The target was a bacterial protein annotated as a transporter, possibly a single domain of it, with the sequence: MDTNKQPANRPALEGITLEMMVTQLSERIGWEAMGAAVPIRCFAHDPSIKSSLKFLRRTPWARAKVEELYLRVK

Its binding site was a largely helical surface rich in lysine and arginine, engaged by this starting antibody Fv: VH: EVQLVQSGAEVKKPGSSVKVSCKASGGTFSKSEISWVRQAPGQGLEWMGVIDPDDGDTDYAQKFQGRVTITADESTSTAYMELSSLRSEDTAVYYCARDEYTDDYYRETYWGQGTLVTVSS VL: NFMLTQPHSVSESPGKTVTISCTRSSGSIAKYDVQWYQQRPGSAPTTVIYRATDRQSGVPDRFSGSIDSSSNSASLTISGLKTEDEADYYCQSDDADTYTFVFGGGTKLTVL

In silico complex, binder last:
């Protein structure tokens, strides 16, 4: 398995795409709470599913933080 | 296979504009980003900007902000780069590069053949 | 803003192994994707490595990429060198927060 594609040792995310995580987080806790938990620009300034996915696809550290948040809220 | 075919070489005068096209085939155009990169003679690669063809969203290198406009036409799978107020130092080969992505990650990058733009008086 | 520093040139004999370094001046190299491009004389660049370690389709497995966080650098390693590997090699990384994309200055590989 390519470790760059997914944080290691997180089988609880099996079958869950980045889009699903961001969509469900935004619906459950909202963009403001997401930005408080993971302080990245795309959650604070004109947030959207699409802009978040663009940022997270190129930013492994931020993706890992979003995955941690998703598992806490789920 | 993904292919990118660019428009032909151009000779321009200082102060004019040039518009280079980049037609993509293969893959899914809307699931990619198109970057423009140039290379002056004997020099390295220099990133100019990027567009997401799905919504037209762009980002430009600060050096080119105000002079470059990148557009895309999803119906023809073609991206365009227009550089205005040309100077002799803009003489370069201009490349388009297509970054394909999945839901989770950016993956493979494909390059066009390059377009020589010569700016001379 | 940041810079990516590569050696200006490297050389090695056919069949041997060479490593080309790419050092990031600020921010962690490990936090963002790293690409490696090959450009043979007179040709467009082609992608060799993306996401620091993944080979583009059609690239031989003798090309590999790695990250060293302690030196804040990425590396392209080419084993079993062939004369056809003689080219310019560029690393590239980005800062998604500022939407900055940066290329290294390039490394000329000579196979002697």
């Amino acid at each position: 398995m390519d470790t760059n594609k997914q944080p290691a040792n997180r089988p609880a995310l099996e079958g869950i795409t980045l889009e699903m995580m961001v969509t469900q987080l935004s619906e459950r806790i909202g963009w403001e709470a997401m930005g408080a938990a993971v302080p990245i620009r795309c959650f604070a300034h004109d947030p959207s599913i699409k802009s978040s996915l663009k940022f997270l696809r190129r930013t492994p550290w931020a993706r890992a933080k979003v995955e941690e948040l998703y598992l806490r809220v789920k | 296979e993904v292919q990118l075919v660019q428009s032909g070489a151009e000779v321009k005068k200082p102060g004019s504009s040039v518009k280079v096209s980049c037609k993509a085939s293969g893959g899914t155009f809307s699931k990619s980003e198109i970057s423009w990169v140039r290379q002056a003679p004997g020099q390295g690669l220099e990133w100019m900007g990027v567009i997401d063809p799905d919504d037209g969203d762009t980002d430009y290198a600060q050096k080119f902000q105000g002079r470059v406009t990148i557009t895309a036409d999803e119906s023809t799978s073609t991206a365009y780069m227009e550089l205005s107020s040309l100077r002799s130092e803009d003489t370069a080969v201009y490349y388009c590069a297509r970054d394909e992505y999945t839901d989770d990650y950016y993956r493979e990058t494909y390059w066009g053949q390059g377009t020589l733009v010569t700016v001379s008086s | 803003n940041f810079m990516l520093t590569q050696p200006h040139s490297v050389s090695e004999s056919p069949g041997k192994t060479v490593t080309i370094s790419c050092t990031r001046s600020s921010g962690s190299i490990a936090k963002y994707d790293v690409q490696w491009y090959q450009q043979r004389p007179g040709s467009a660049p082609t992608t060799v490595i993306y996401r620091a370690t993944d080979r583009q389709s059609g690239v031989p497995d003798r090309f590999s990429g790695s990250i060293d966080s302690s030196s804040n650098s990425a590396s392209l390693t080419i084993s079993g060198l062939k004369t056809e590997d003689e080219a310019d090699y560029y690393c590239q990384s980005d800062d998604a927060d500022t939407y900055t994309f940066v290329f290294g200055g390039g490394t000329k590989l000579t196979v002697l």

All structures and effects on binding described here were computed, not measured. Numbering is sequential along each chain; antibody residues are marked VH or VL, and unmarked residues belong to the target.

Initially, aspartates in CDR-H2 formed salt bridges with target K50 and K54, while VH E33 and VL D94 paired with R58. CDR-H3 contacted T17 to E19, R57, R58 and R63, and the VL loops rested against F55, T59 and W61. Each step modified the parent sequence, meaning the best design up to that point.

The first step combined VH T102L and VH Y105A, and predicted binding was essentially unchanged. VH 102 lost its backbone hydrogen bond to R57, while the alanine still lay against R63. Target K54 exchanged salt bridges with VH D52 and VH D55 for one with VH D59, suggesting that neighbouring aspartates could substitute for one another. Neither replacement was kept.

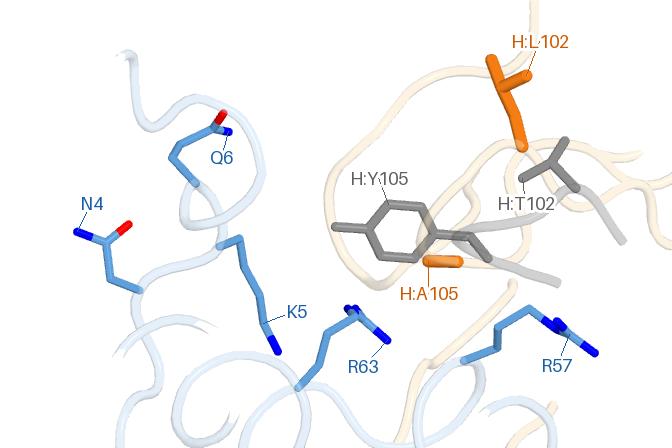
VH T102L and VH Y105A near target K5, R57 and R63, with old side chains in gray, new ones in orange and target residues in blue. Dashes in these pictures mark polar contacts in a single prediction; the text goes by what most predictions agree on, which may be fewer bonds.

With VH E108D, the predicted effect was neutral, and the parent sequence stood. Neither acid made a persistent target contact from this CDR-H3 position, and a new salt bridge between VH D99 and R58 brought no evident benefit.

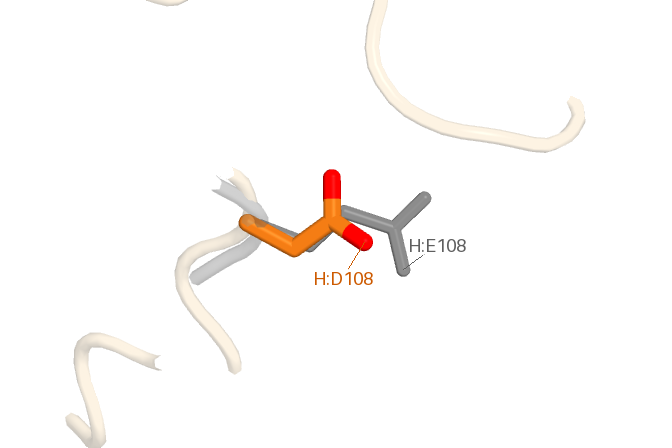
VH E108D, with no target residue near enough to be drawn.

VL T53S, in CDR-L2, left predicted binding about the same and was not adopted. The threonine had no stable contact and the serine only grazed K5, so the lost methyl group probably contributed little.

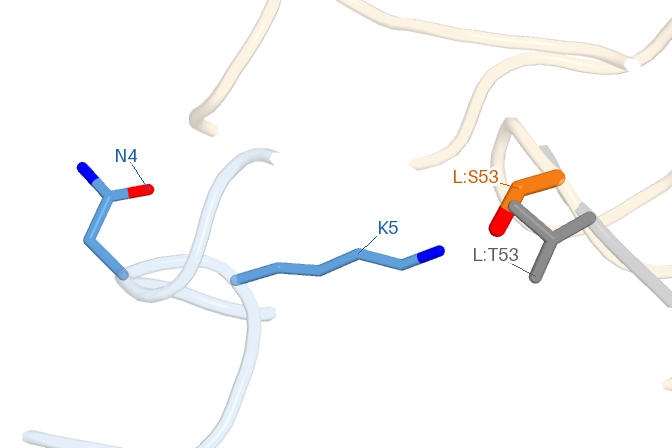
VL T53S beside target N4 and K5.

The next step paired VH Y101D with VL D97L, and predicted binding was weaker. The CDR-H3 tyrosine had rested on R57, whereas the CDR-L3 aspartate had only brushed R41 and F55. Losing the aromatic ring was a plausible cause, but the variant could not be placed reliably on the target and the two effects could not be separated. Both replacements were discarded.

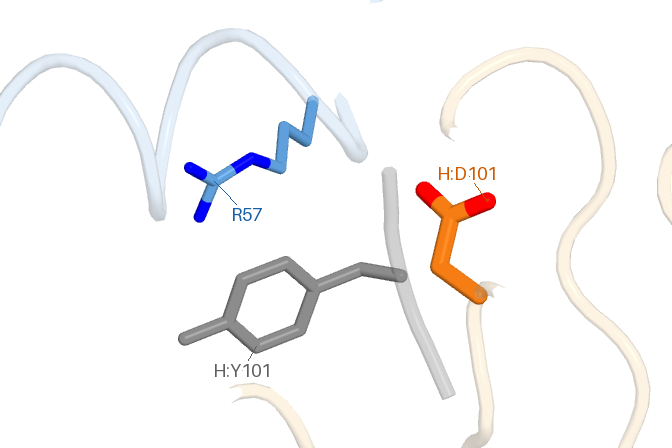
VH Y101D near target R57, with the variant superimposed on the earlier pose.

VL A96I was expected to bind about as well as the parent sequence. Both side chains met F55 from CDR-L3, and the extra hydrocarbon apparently added little, even with a salt bridge appearing between VH D99 and R58. Alanine was retained.

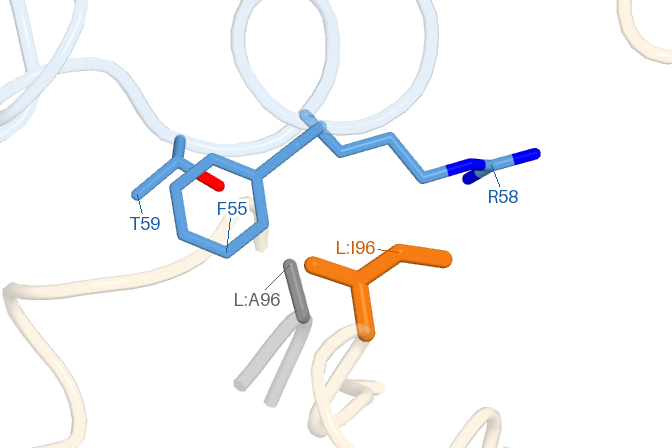
VL A96I with target F55, R58 and T59.

For VH D104W, in CDR-H3, predicted binding was stronger. The aspartate had formed a salt bridge with R63 and a hydrogen bond to the L18 backbone. Tryptophan gave these up, kept the backbone hydrogen bond to R63, and spread across P7, T17, L18, M21, R63 and E67. Covering this partly hydrophobic patch probably outweighed the lost charge pairing. The variant became the parent sequence.

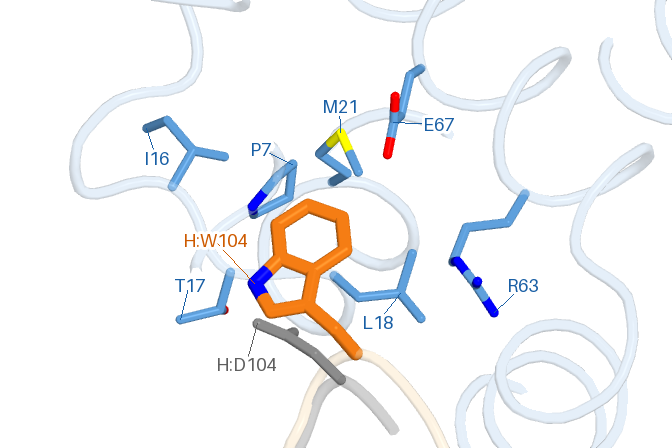
VH D104W among target P7, T17, L18, M21, R63 and E67.

At the adjacent position, VH Y105V had a strongly negative predicted effect and was rejected. Tyrosine had hydrogen-bonded to the K5 backbone, whereas valine scarcely reached N4. Elsewhere, VH T102 lost its hydrogen bond to R57, VH D55 lost its salt bridge to K50, and VH R107 approached the like-charged R58. The β-branched valine may therefore have disturbed the loop more widely.

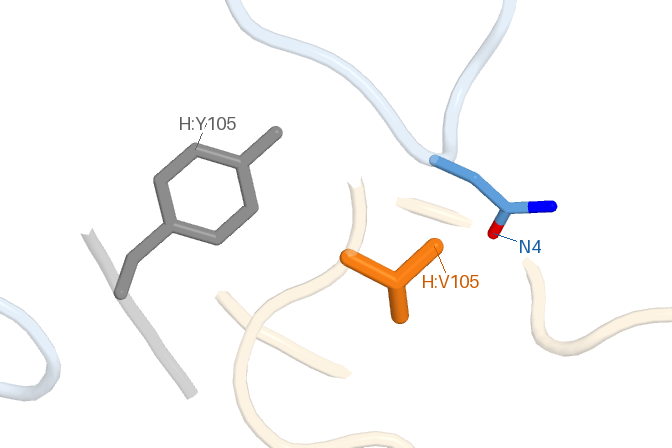
VH Y105V near target N4, with the old binder superimposed on the new pose.

VH R107K and VL D94Y were introduced together, and the predicted effect was positive. Neither basic residue at VH 107 held a steady contact. In CDR-L3, the salt bridge to R58 gave way to tyrosine packing against the same arginine. Aromatic rings suit the flat guanidinium group, which offered a possible explanation, although neither replacement was tested alone. Both were carried forward.

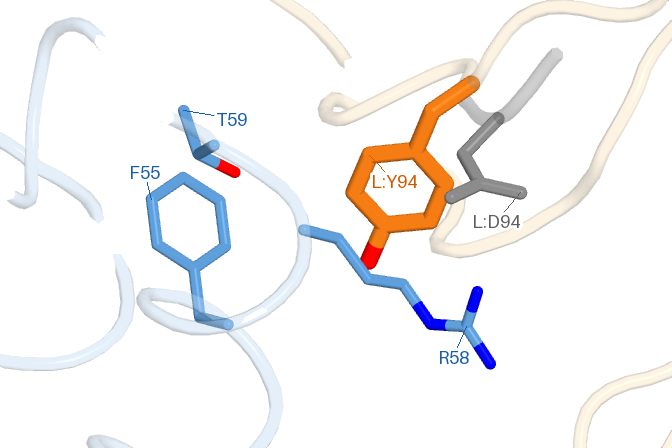
VL D94Y with target F55, R58 and T59.

VH Y106A was expected to be a weaker binder and was set aside. The ring had lain against R57 and R58, and alanine reached neither. VH T102 also lost its hydrogen bond to R57 and VH D103 its contacts with L18, suggesting that the tyrosine helped to position CDR-H3.

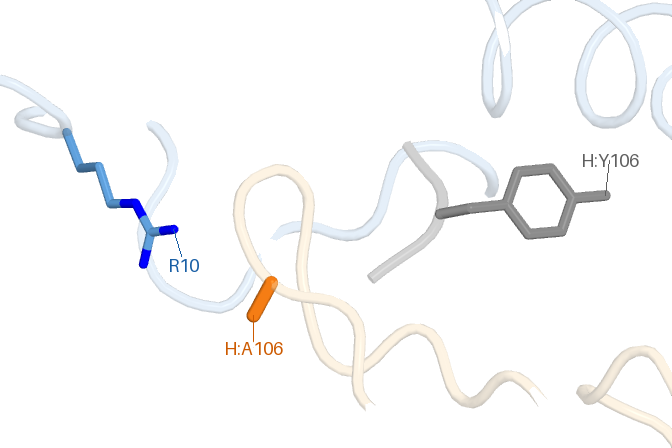
VH Y106A and target R10, with the old binder superimposed on the new pose.

After VL Y99L, predicted binding hardly differed, and the parent sequence was kept. Leucine lost the contact that this CDR-L3 tyrosine had made with F55, which thus appeared dispensable.

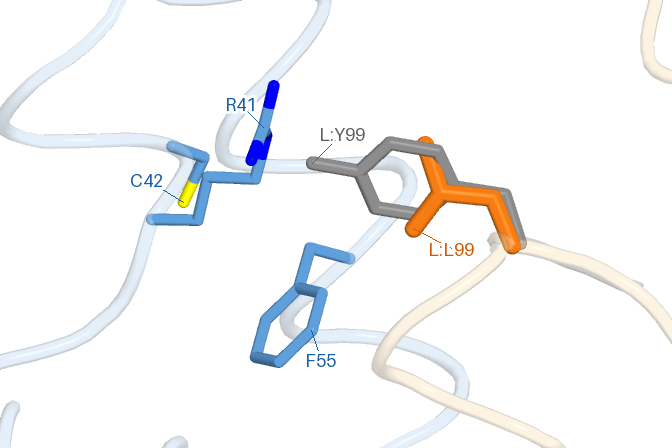
VL Y99L near target R41, C42 and F55.

In CDR-L1, VL Y32F with VL D33E gave weaker predicted binding. Phenylalanine stayed against T59. Glutamate preserved the backbone hydrogen bond with R58, moved its packing from R58 to P60, and formed a salt bridge with R63. These contacts did not readily explain the decline, and the pair was dropped.

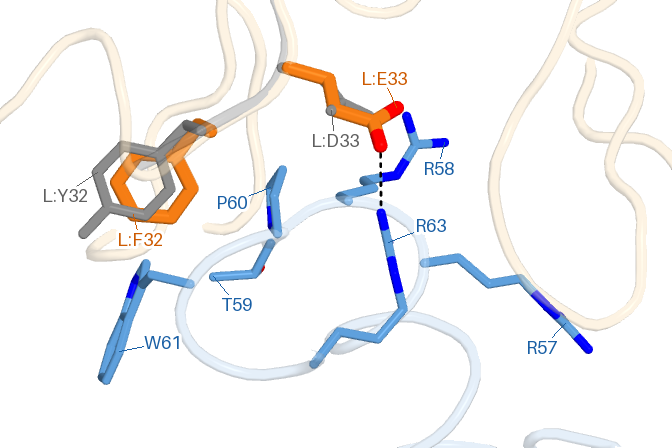
VL Y32F and VL D33E facing target R58, T59, P60 and R63.

The following step joined VH T102L to VH W104I, and the variant was expected to be a stronger binder. Leucine gave up contacts with T3 and R57 and only skimmed T17. Isoleucine retained L18, M21 and R63 from the tryptophan's broader footprint, reached L13, and formed a backbone-to-backbone hydrogen bond with I16. The pose shifted, adding salt bridges from VH K31 to E19 and VH E33 to R57 while losing some between CDR-H2 and the target lysines. Both replacements entered the parent sequence.

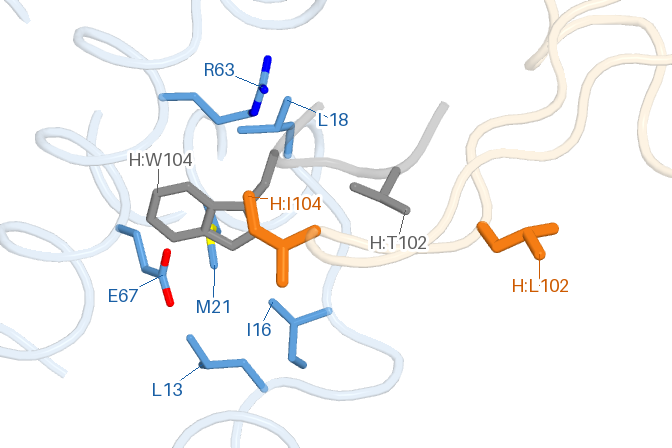
VH T102L and VH W104I near target L13, I16, L18, M21 and R63, with the old binder superimposed on the new pose.

The reversion VH I104W made predicted binding much weaker. Tryptophan kept L13, M21 and the I16 hydrogen bond, but exchanged L18 and R63 for P7, R10 and E67. The flanking VH D103 and VH Y105 lost their hydrogen bonds to the G15 and R10 backbones. With leucine at VH 102, the smaller isoleucine apparently fitted the patch without displacing its neighbours, and it was retained.

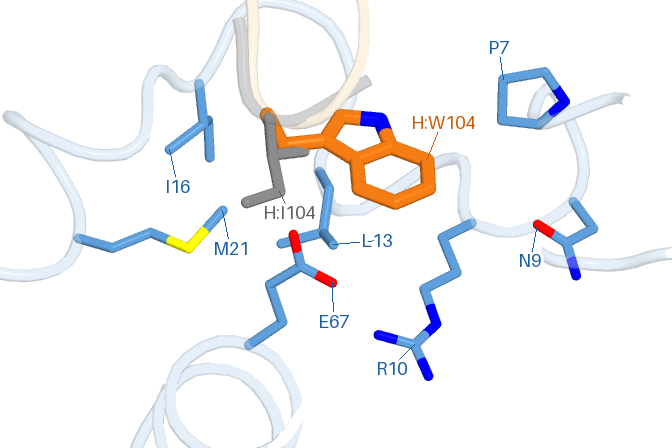
VH I104W among target P7, R10, L13, I16, M21 and E67.

The predicted effect of VH Y101R was strongly negative, so tyrosine stayed. Arginine still lay against R57, but the pose moved, breaking the salt bridges from VH E33 to R57 and VH D54 to K50, although VH D55 gained one with K50. Placing a positive charge beside R57 probably caused repulsion.

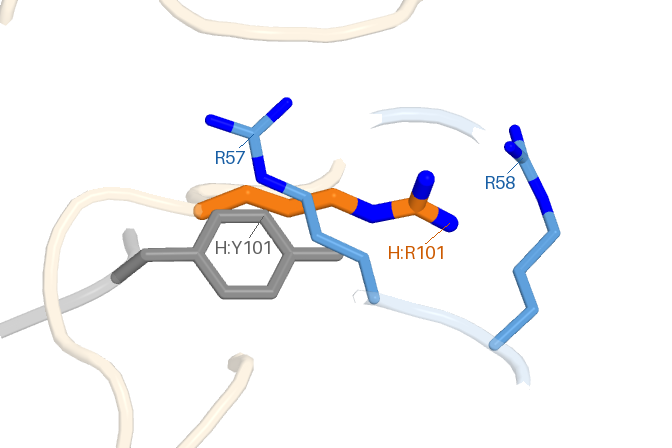
VH Y101R beside target R57 and R58.

Combining VH Y105A with VL R51I produced what was expected to be a much weaker binder. The tyrosine by now rested on R10, L13 and E14 and hydrogen-bonded to the R10 backbone; alanine did none of this. In CDR-L2, isoleucine removed a like charge near R63 but made only glancing contact with P60 and R63, and the pose shifted. The tyrosine's expanded role might explain why its removal had been tolerated only in the first step, though the VL replacement could also have contributed. Neither was kept.

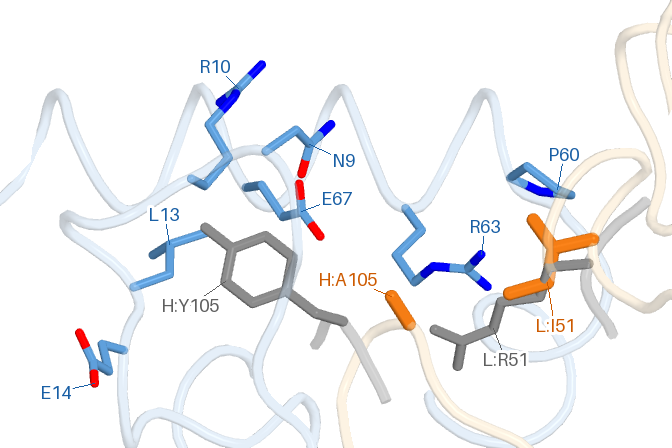
VH Y105A and VL R51I with target R10, L13, E14, P60 and R63.

The best design overall carried VH T102L, VH D104I, VH R107K and VL D94Y. Its predicted binding was much stronger than that of the starting Fv, and its interface was modelled with moderate confidence. Its sequence was: VH: EVQLVQSGAEVKKPGSSVKVSCKASGGTFSKSEISWVRQAPGQGLEWMGVIDPDDGDTDYAQKFQGRVTITADESTSTAYMELSSLRSEDTAVYYCARDEYLDIYYKETYWGQGTLVTVSS VL: NFMLTQPHSVSESPGKTVTISCTRSSGSIAKYDVQWYQQRPGSAPTTVIYRATDRQSGVPDRFSGSIDSSSNSASLTISGLKTEDEADYYCQSYDADTYTFVFGGGTKLTVL

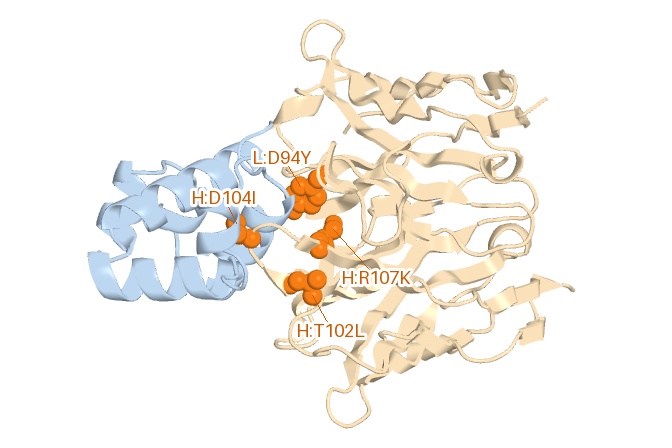
The final complex, with the target in pale blue, the binder in pale orange and side chains that differ from the start as orange spheres.

Taken together, the predictions favoured a binder that combined hydrophobic packing with charge complementarity. VH 104 called for a nonpolar side chain against target L13, L18 and M21: tryptophan improved on aspartate, and isoleucine was preferred to tryptophan alongside VH L102. Tyrosines were favoured at VH 101 against R57, at VH 106 when tested against R57 and R58, and at VH 105 once VH 104 was hydrophobic. Tyrosine at VL 94 also appeared to suit R58, though it was tested only with VH R107K. Acidic residues at VH 33 and in CDR-H2 matched K50, K54, R57 and R58 in the models, but were never replaced.

The predictions argued against a positive charge at VH 101, against trimming the CDR-H3 tyrosines from the improved loop, and against combining VL Y32F with VL D33E. Replacements facing F55 or at the margin of the site made little predicted difference.